Designing a minibinder against thioredoxin

A tryptophan on a surface loop is the landmark of this site on thioredoxin from Pseudomonadota. The rest of the site consists mostly of loops, with contributions from helices and a strand. The binder is a helical protein of 75 residues.

Target sequence: MVNNVTDSSFKNEVLESDLPVMVDFWAEWCGPCKMLIPIIDEISKELQDKVKVLKMNIDENPKTPSEYGIRSIPTIMLFKNGEQKDTKIGLQQKNSLLDWINKSI

Starting binder: DEERRRRERRDRFERVALASGFNLLEYRREEYGGDEERIRREKRRLVRRVREQFEERGLEPSPEYERELDEIARQ

Predicted starting complex, target first:
Amino acid sequence: MVNNVTDSSFKNEVLESDLPVMVDFWAEWCGPCKMLIPIIDEISKELQDKVKVLKMNIDENPKTPSEYGIRSIPTIMLFKNGEQKDTKIGLQQKNSLLDWINKSI
Amino acid sequence: DEERRRRERRDRFERVALASGFNLLEYRREEYGGDEERIRREKRRLVRRVREQFEERGLEPSPEYERELDEIARQ
């Protein structure tokens, strides 16, 4: 199960993480976001010790999405060593995400 | 205050709602096979869903956004 991150925990959980971090930006009203959640859960389990996977509800956490220029959801951002490394926009298939993650970490 | 917070929630929703829906349409583009009538129907469905979300959230679209929704539904 993928844990939530908030505006207040983002620095500690994402920017200060020893592992690369993948953040899934979502909202309850977003059907494709909900379709992506089980895929993200699978990836989290498969890459448990290689990447930290978190999700952020953009309705409950308005600051971080604005800071990173989120213009649509779902959006998946990858962070490494405190820096945004890459971004995927929209619904993605599992294999596409796995290839992308493996190339980026 | 409450009115300012309502306006901020509206603005945040307007920032992402249509773009997110259009991204889904693009993801499914091959499924539609260039069927213009189906694409128009899916755009009308997108507009309807966005309007439903305003109602569920107790928000009203800005006048500019209302016009945009109407334009998309007429394409």

Nothing here is measured in a laboratory: every structure and every effect is a computed prediction. Each variant is compared with its parent, the best design so far.

At the start, the binder's first helix sets F13 and V16 against the target's tryptophan, W29, while S20 and N23 form hydrogen bonds to target I73 and S72. Farther along, binder L24 meets target P32, and binder Y27 meets target L91. The second helix brings Q53 to target W29 and R57 to target D59.

Could you tell me whether V16Y/L24F improves predicted affinity? Yes, it improves, and this variant becomes the parent. Binder Y16 keeps valine's contacts with target W29, I58, R71 and S72 and adds I70. Binder F24 reaches beyond target P32 to M35 and L91, and binder R15 gains a hydrogen bond to the target's I70 backbone. The larger rings probably cover more hydrophobic surface, though neither mutation can be credited alone.

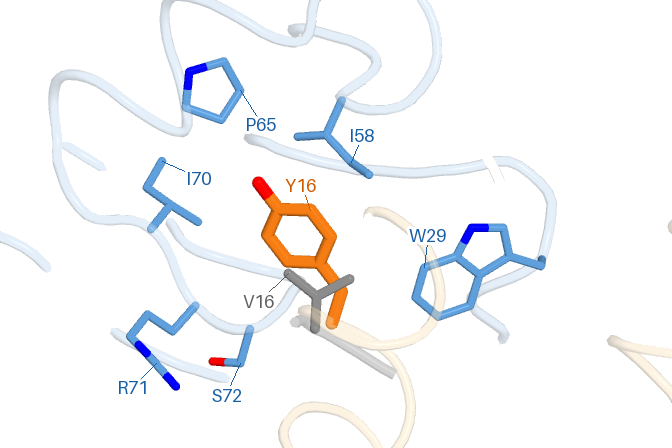
V16Y, with the old side chain in gray, the new one in orange, and target W29, I58, P65, I70, R71 and S72 in blue. Throughout, dashed lines are the polar contacts of just the one model drawn; the text goes by what most predictions agree on, which may be fewer bonds.

Should I expect R12Y to boost binding? No, expect a steep decline. In the parent, binder R12 only grazes target I58, D59 and P62. Tyrosine lies against I58 and P62 and forms a hydrogen bond to the I58 backbone, so the contacts do not explain the loss. R12 stays.

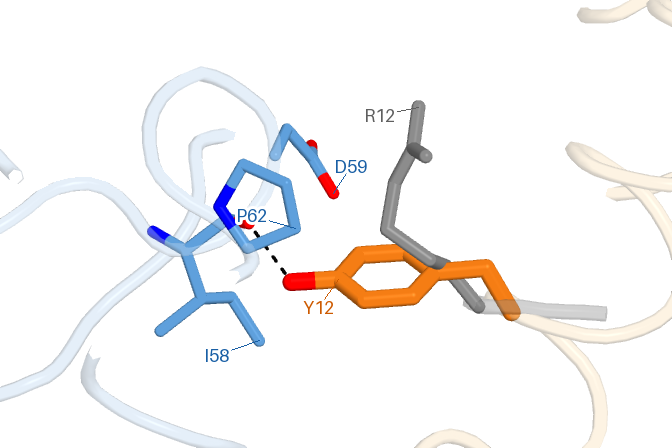
R12Y beside target I58, D59 and P62.

Suppose someone swaps in R12Y/Y27M. Would that be an upgrade? No, it is a large predicted downgrade. The binder loses the ring resting on target L91 and can no longer be placed reliably. Because R12Y is very costly alone, methionine's share is unknown.

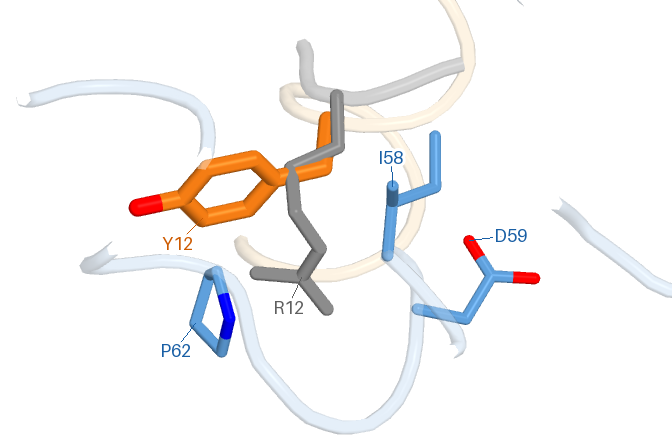
The R12Y mutation of this pair, with target I58, D59 and P62.

Does the S20L/Y27T variant enhance modelled binding? No, it greatly reduces it, and no dependable binding arrangement emerges. In the parent, binder S20 sits against target I73 and bonds to its backbone. Leucine is bulkier and has no hydroxyl, while threonine at 27 may fall short of target L91. Either could be responsible.

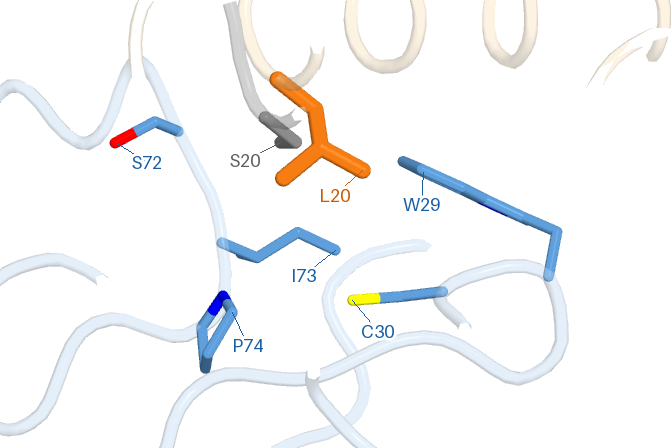
S20L among target W29, C30, S72, I73 and P74.

Does E30D/R57K improve complementarity at the interface? Yes, predicted binding improves, and both mutations are carried forward. Binder position 30 makes no lasting target contact before or after. Binder K57 keeps arginine's salt bridge to target D59 and also leans on W29. Lysine's carbon chain may suit that ring, but the mutations are not tested separately.

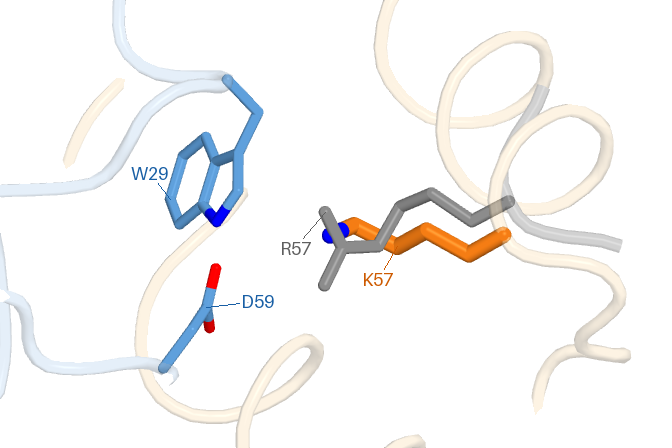
R57K beside target W29 and D59.

Can you tell me whether N23D improves affinity? Yes, computed affinity rises, giving a new parent. Aspartate retains asparagine's hydrogen bond to target S72, and binder Q53 gains one to the backbone of target W29. A charged carboxylate may be a better partner for S72 than a neutral amide.

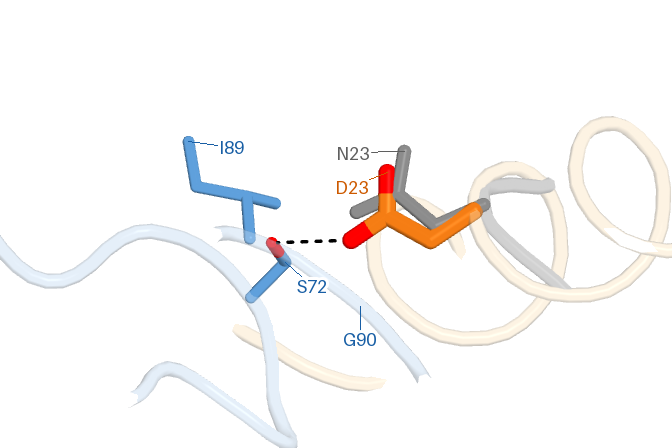
N23D with target S72, I89 and G90.

Should I expect a boost from Y27S? No, expect binding to decline. Serine loses tyrosine's contact with target L91, and binder F24 also lets go of target M35 and L91. This suggests that Y27 both covers L91 and supports the neighboring ring, so the parent's tyrosine may be doing two jobs.

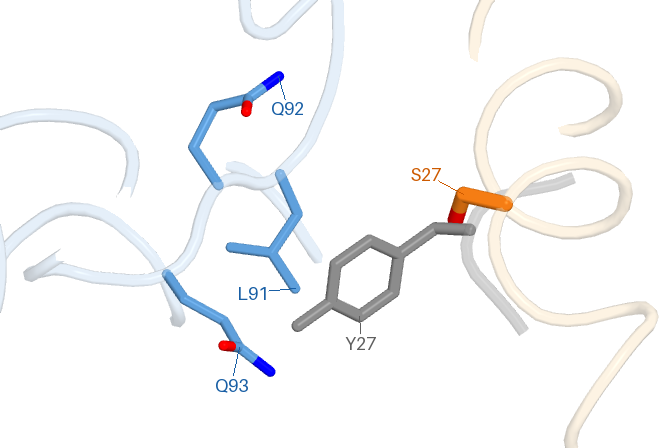
Y27S near target L91, Q92 and Q93.

Suppose the binder carries F13E/S20Y. Is that an upgrade for binding? No, the prediction is a severe downgrade, with the binder's placement left uncertain. Glutamate puts a charge where binder F13 meets target W29, and tyrosine puts a large ring where serine fits against target I73. Both are plausible causes.

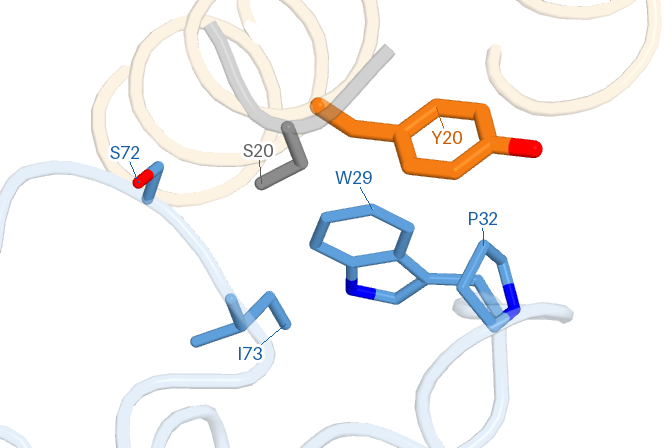
S20Y, laid onto the parent's pose, with target W29, P32, S72 and I73.

Does the F24Y variant enhance binding? No, predicted binding is essentially unaltered, and F24 stays. Both rings contact target P32, M35 and L91, so the added hydroxyl seems tolerated without contributing much.

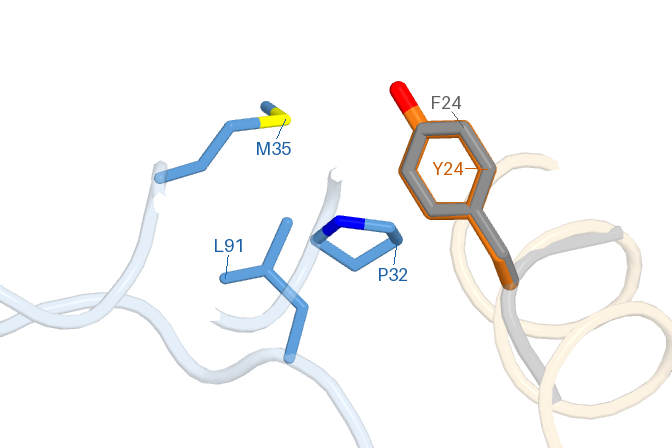
F24Y beside target P32, M35 and L91.

Does D23L/F24I improve the fit to the target? No, modelled binding worsens sharply. Binder L23 touches target S72 and I89 but gives up the hydrogen bond to S72. Binder I24 keeps target P32 while losing M35 and L91. The new nonpolar contact apparently cannot make up for these combined losses.

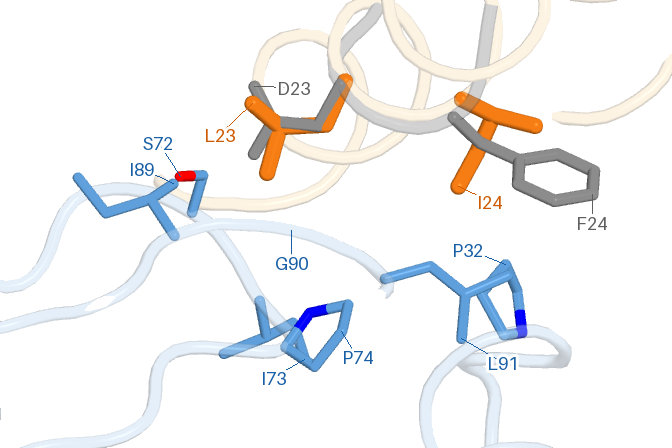
D23L/F24I with target residues including P32, S72, I89 and L91.

Could you say whether F13I improves affinity? No, predicted affinity drops. Isoleucine loses phenylalanine's hold on target W29. Binder Q53 also loses its hydrogen bond to W29, and binder K57 its packing there, although binder S20 now touches the tryptophan. The ring at 13 probably helps organize this whole cluster.

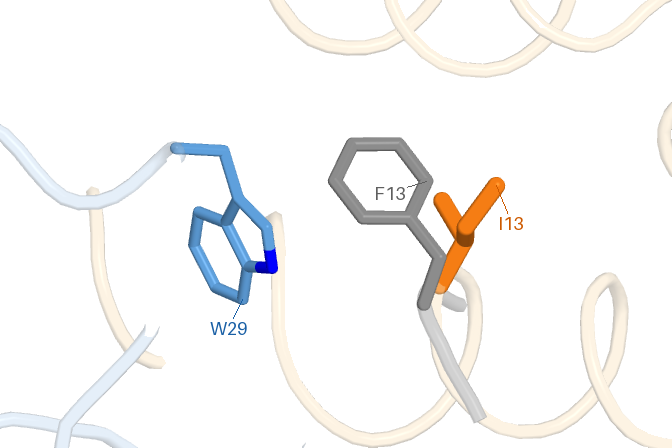
F13I beside target W29.

Should I expect D23H/F24T to boost binding? No, expect a large decline. Binder H23 still forms a hydrogen bond to target S72 and adds contact with I89, but binder T24 reaches only target P32. As with D23L/F24I, the charge at 23 and the ring at 24 disappear together, so their effects cannot be separated.

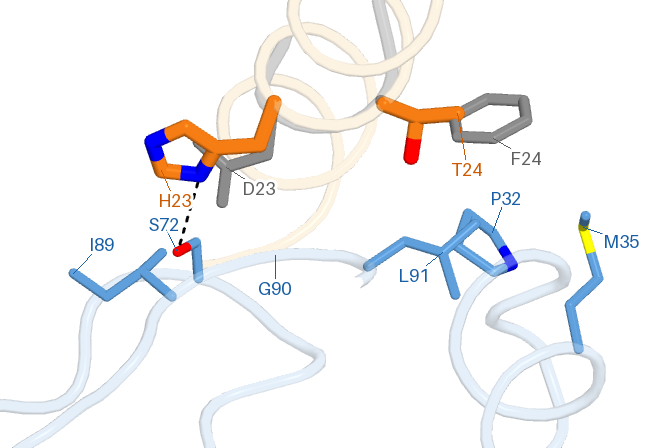
D23H/F24T with target residues including P32, M35, S72, I89 and L91.

Suppose someone swaps in R12K. Would binding get an upgrade? No, a downgrade is predicted. Lysine keeps the positive charge and exchanges arginine's glancing contacts with target I58, D59 and P62 for a hydrogen bond to the D59 backbone. Charge alone seems insufficient, but the contacts leave the preference for arginine unexplained.

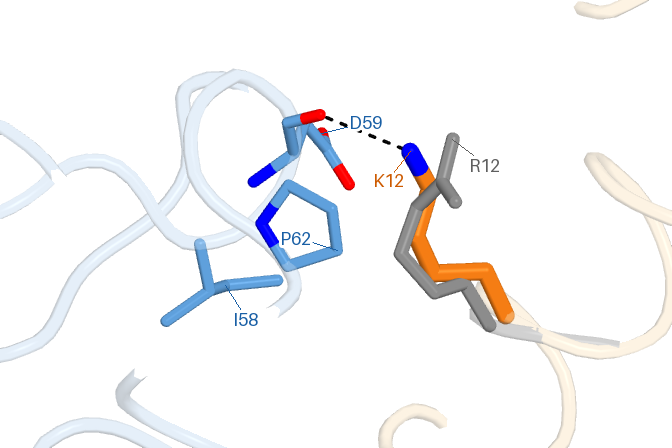
R12K near target I58, D59 and P62.

Does the D23G variant enhance computed binding? No, it reduces it. Glycine loses the hydrogen bond to target S72 and makes no lasting contact in its place. That supports a role for the binder's aspartate, although glycine may also loosen the helix.

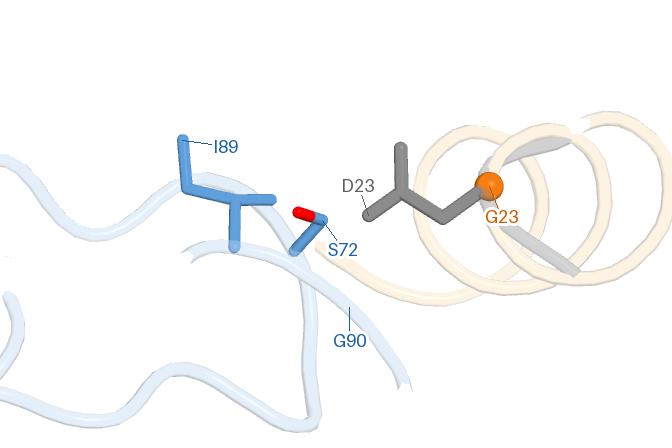
D23G with target S72, I89 and G90.

Does A19T/F24W improve complementarity? No, predicted binding is about the same, and the parent is kept. Binder A19 only brushes target R71 and S72, whereas threonine bonds to the R71 backbone and rests on S72. Binder W24 retains target P32 and M35 but loses L91. A gain may offset a loss, or both mutations may be nearly neutral.

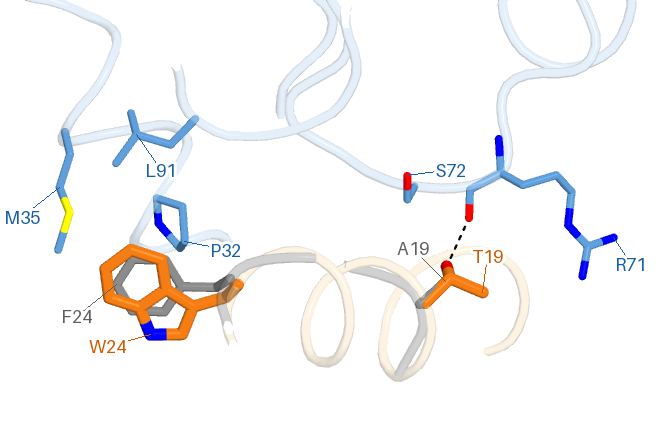
A19T/F24W with target P32, M35, R71, S72 and L91.

Would you tell me whether S20V/K57F improves affinity? No, predicted affinity falls steeply, and the binder has no trustworthy position on the target. Valine replaces the serine bonded to target I73 with a branched, nonpolar group, while phenylalanine replaces the lysine lying on target W29. Every variant lacking S20 fares similarly, which points to that position, but each carries a second mutation.

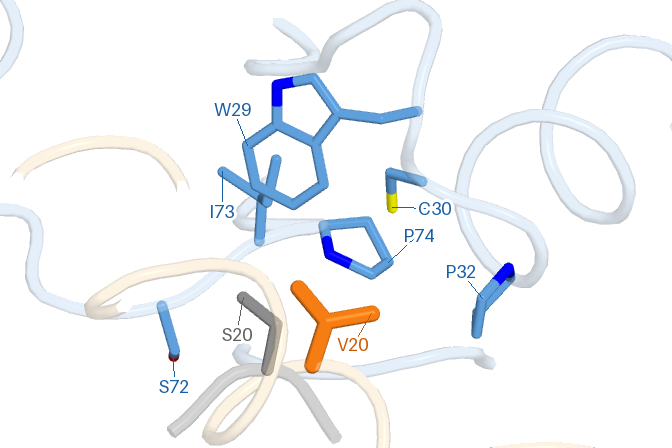
S20V among target residues including W29, P32, S72 and I73.

Should I expect F13S/Y27L to boost binding? No, expect a major decline, with a complex too uncertain to interpret. The binder loses the rings that meet target W29 and L91. This fits the separate costs of F13I and Y27S, though it does not show how the loss divides here.

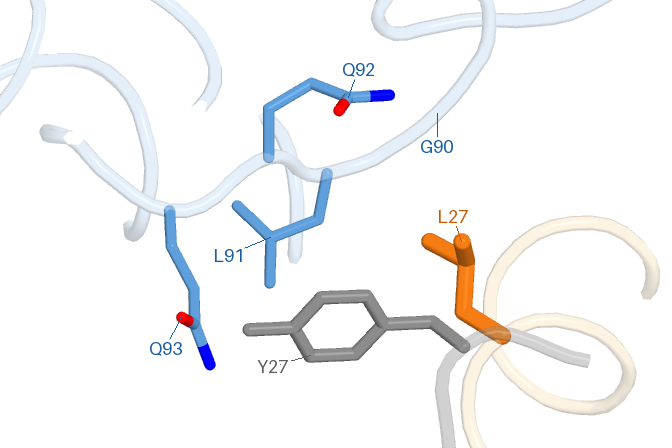
Y27L, laid onto the parent's pose, with target G90, L91, Q92 and Q93.

The best design overall carries V16Y/N23D/L24F/E30D/R57K. It is predicted to bind far better than the starting binder, and its interface is modelled with confidence.

Final binder: DEERRRRERRDRFERYALASGFDFLEYRRDEYGGDEERIRREKRRLVRRVREQFEEKGLEPSPEYERELDEIARQ

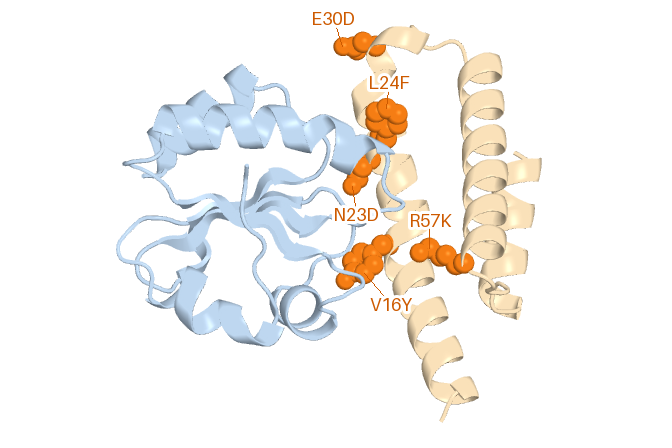
The whole final complex, with the target in pale blue, the binder in pale orange and side chains that differ from the start as orange spheres.

The predictions favor a binder that surrounds target W29, using aromatic F13 and Y16 from the first helix and Q53 and K57 from the second. Binder Y16 also spans target I58, I70, R71 and S72, although both it and K57 arrive in paired mutations. Along the target's S72 and I73, they favor short polar side chains: serine at binder position 20 for the I73 backbone and aspartate at 23 for S72. Over target P32, M35 and L91, they favor an aromatic ring at binder position 24, with phenylalanine and tyrosine about equal, backed by Y27 on L91.

The predictions argue against replacing binder R12 with lysine or tyrosine, trading the rings at 13 or 27 for smaller side chains, and putting glycine at 23. On the weaker evidence of paired mutations, they also disfavor larger side chains at 20 and the joint loss of D23 and the ring at 24.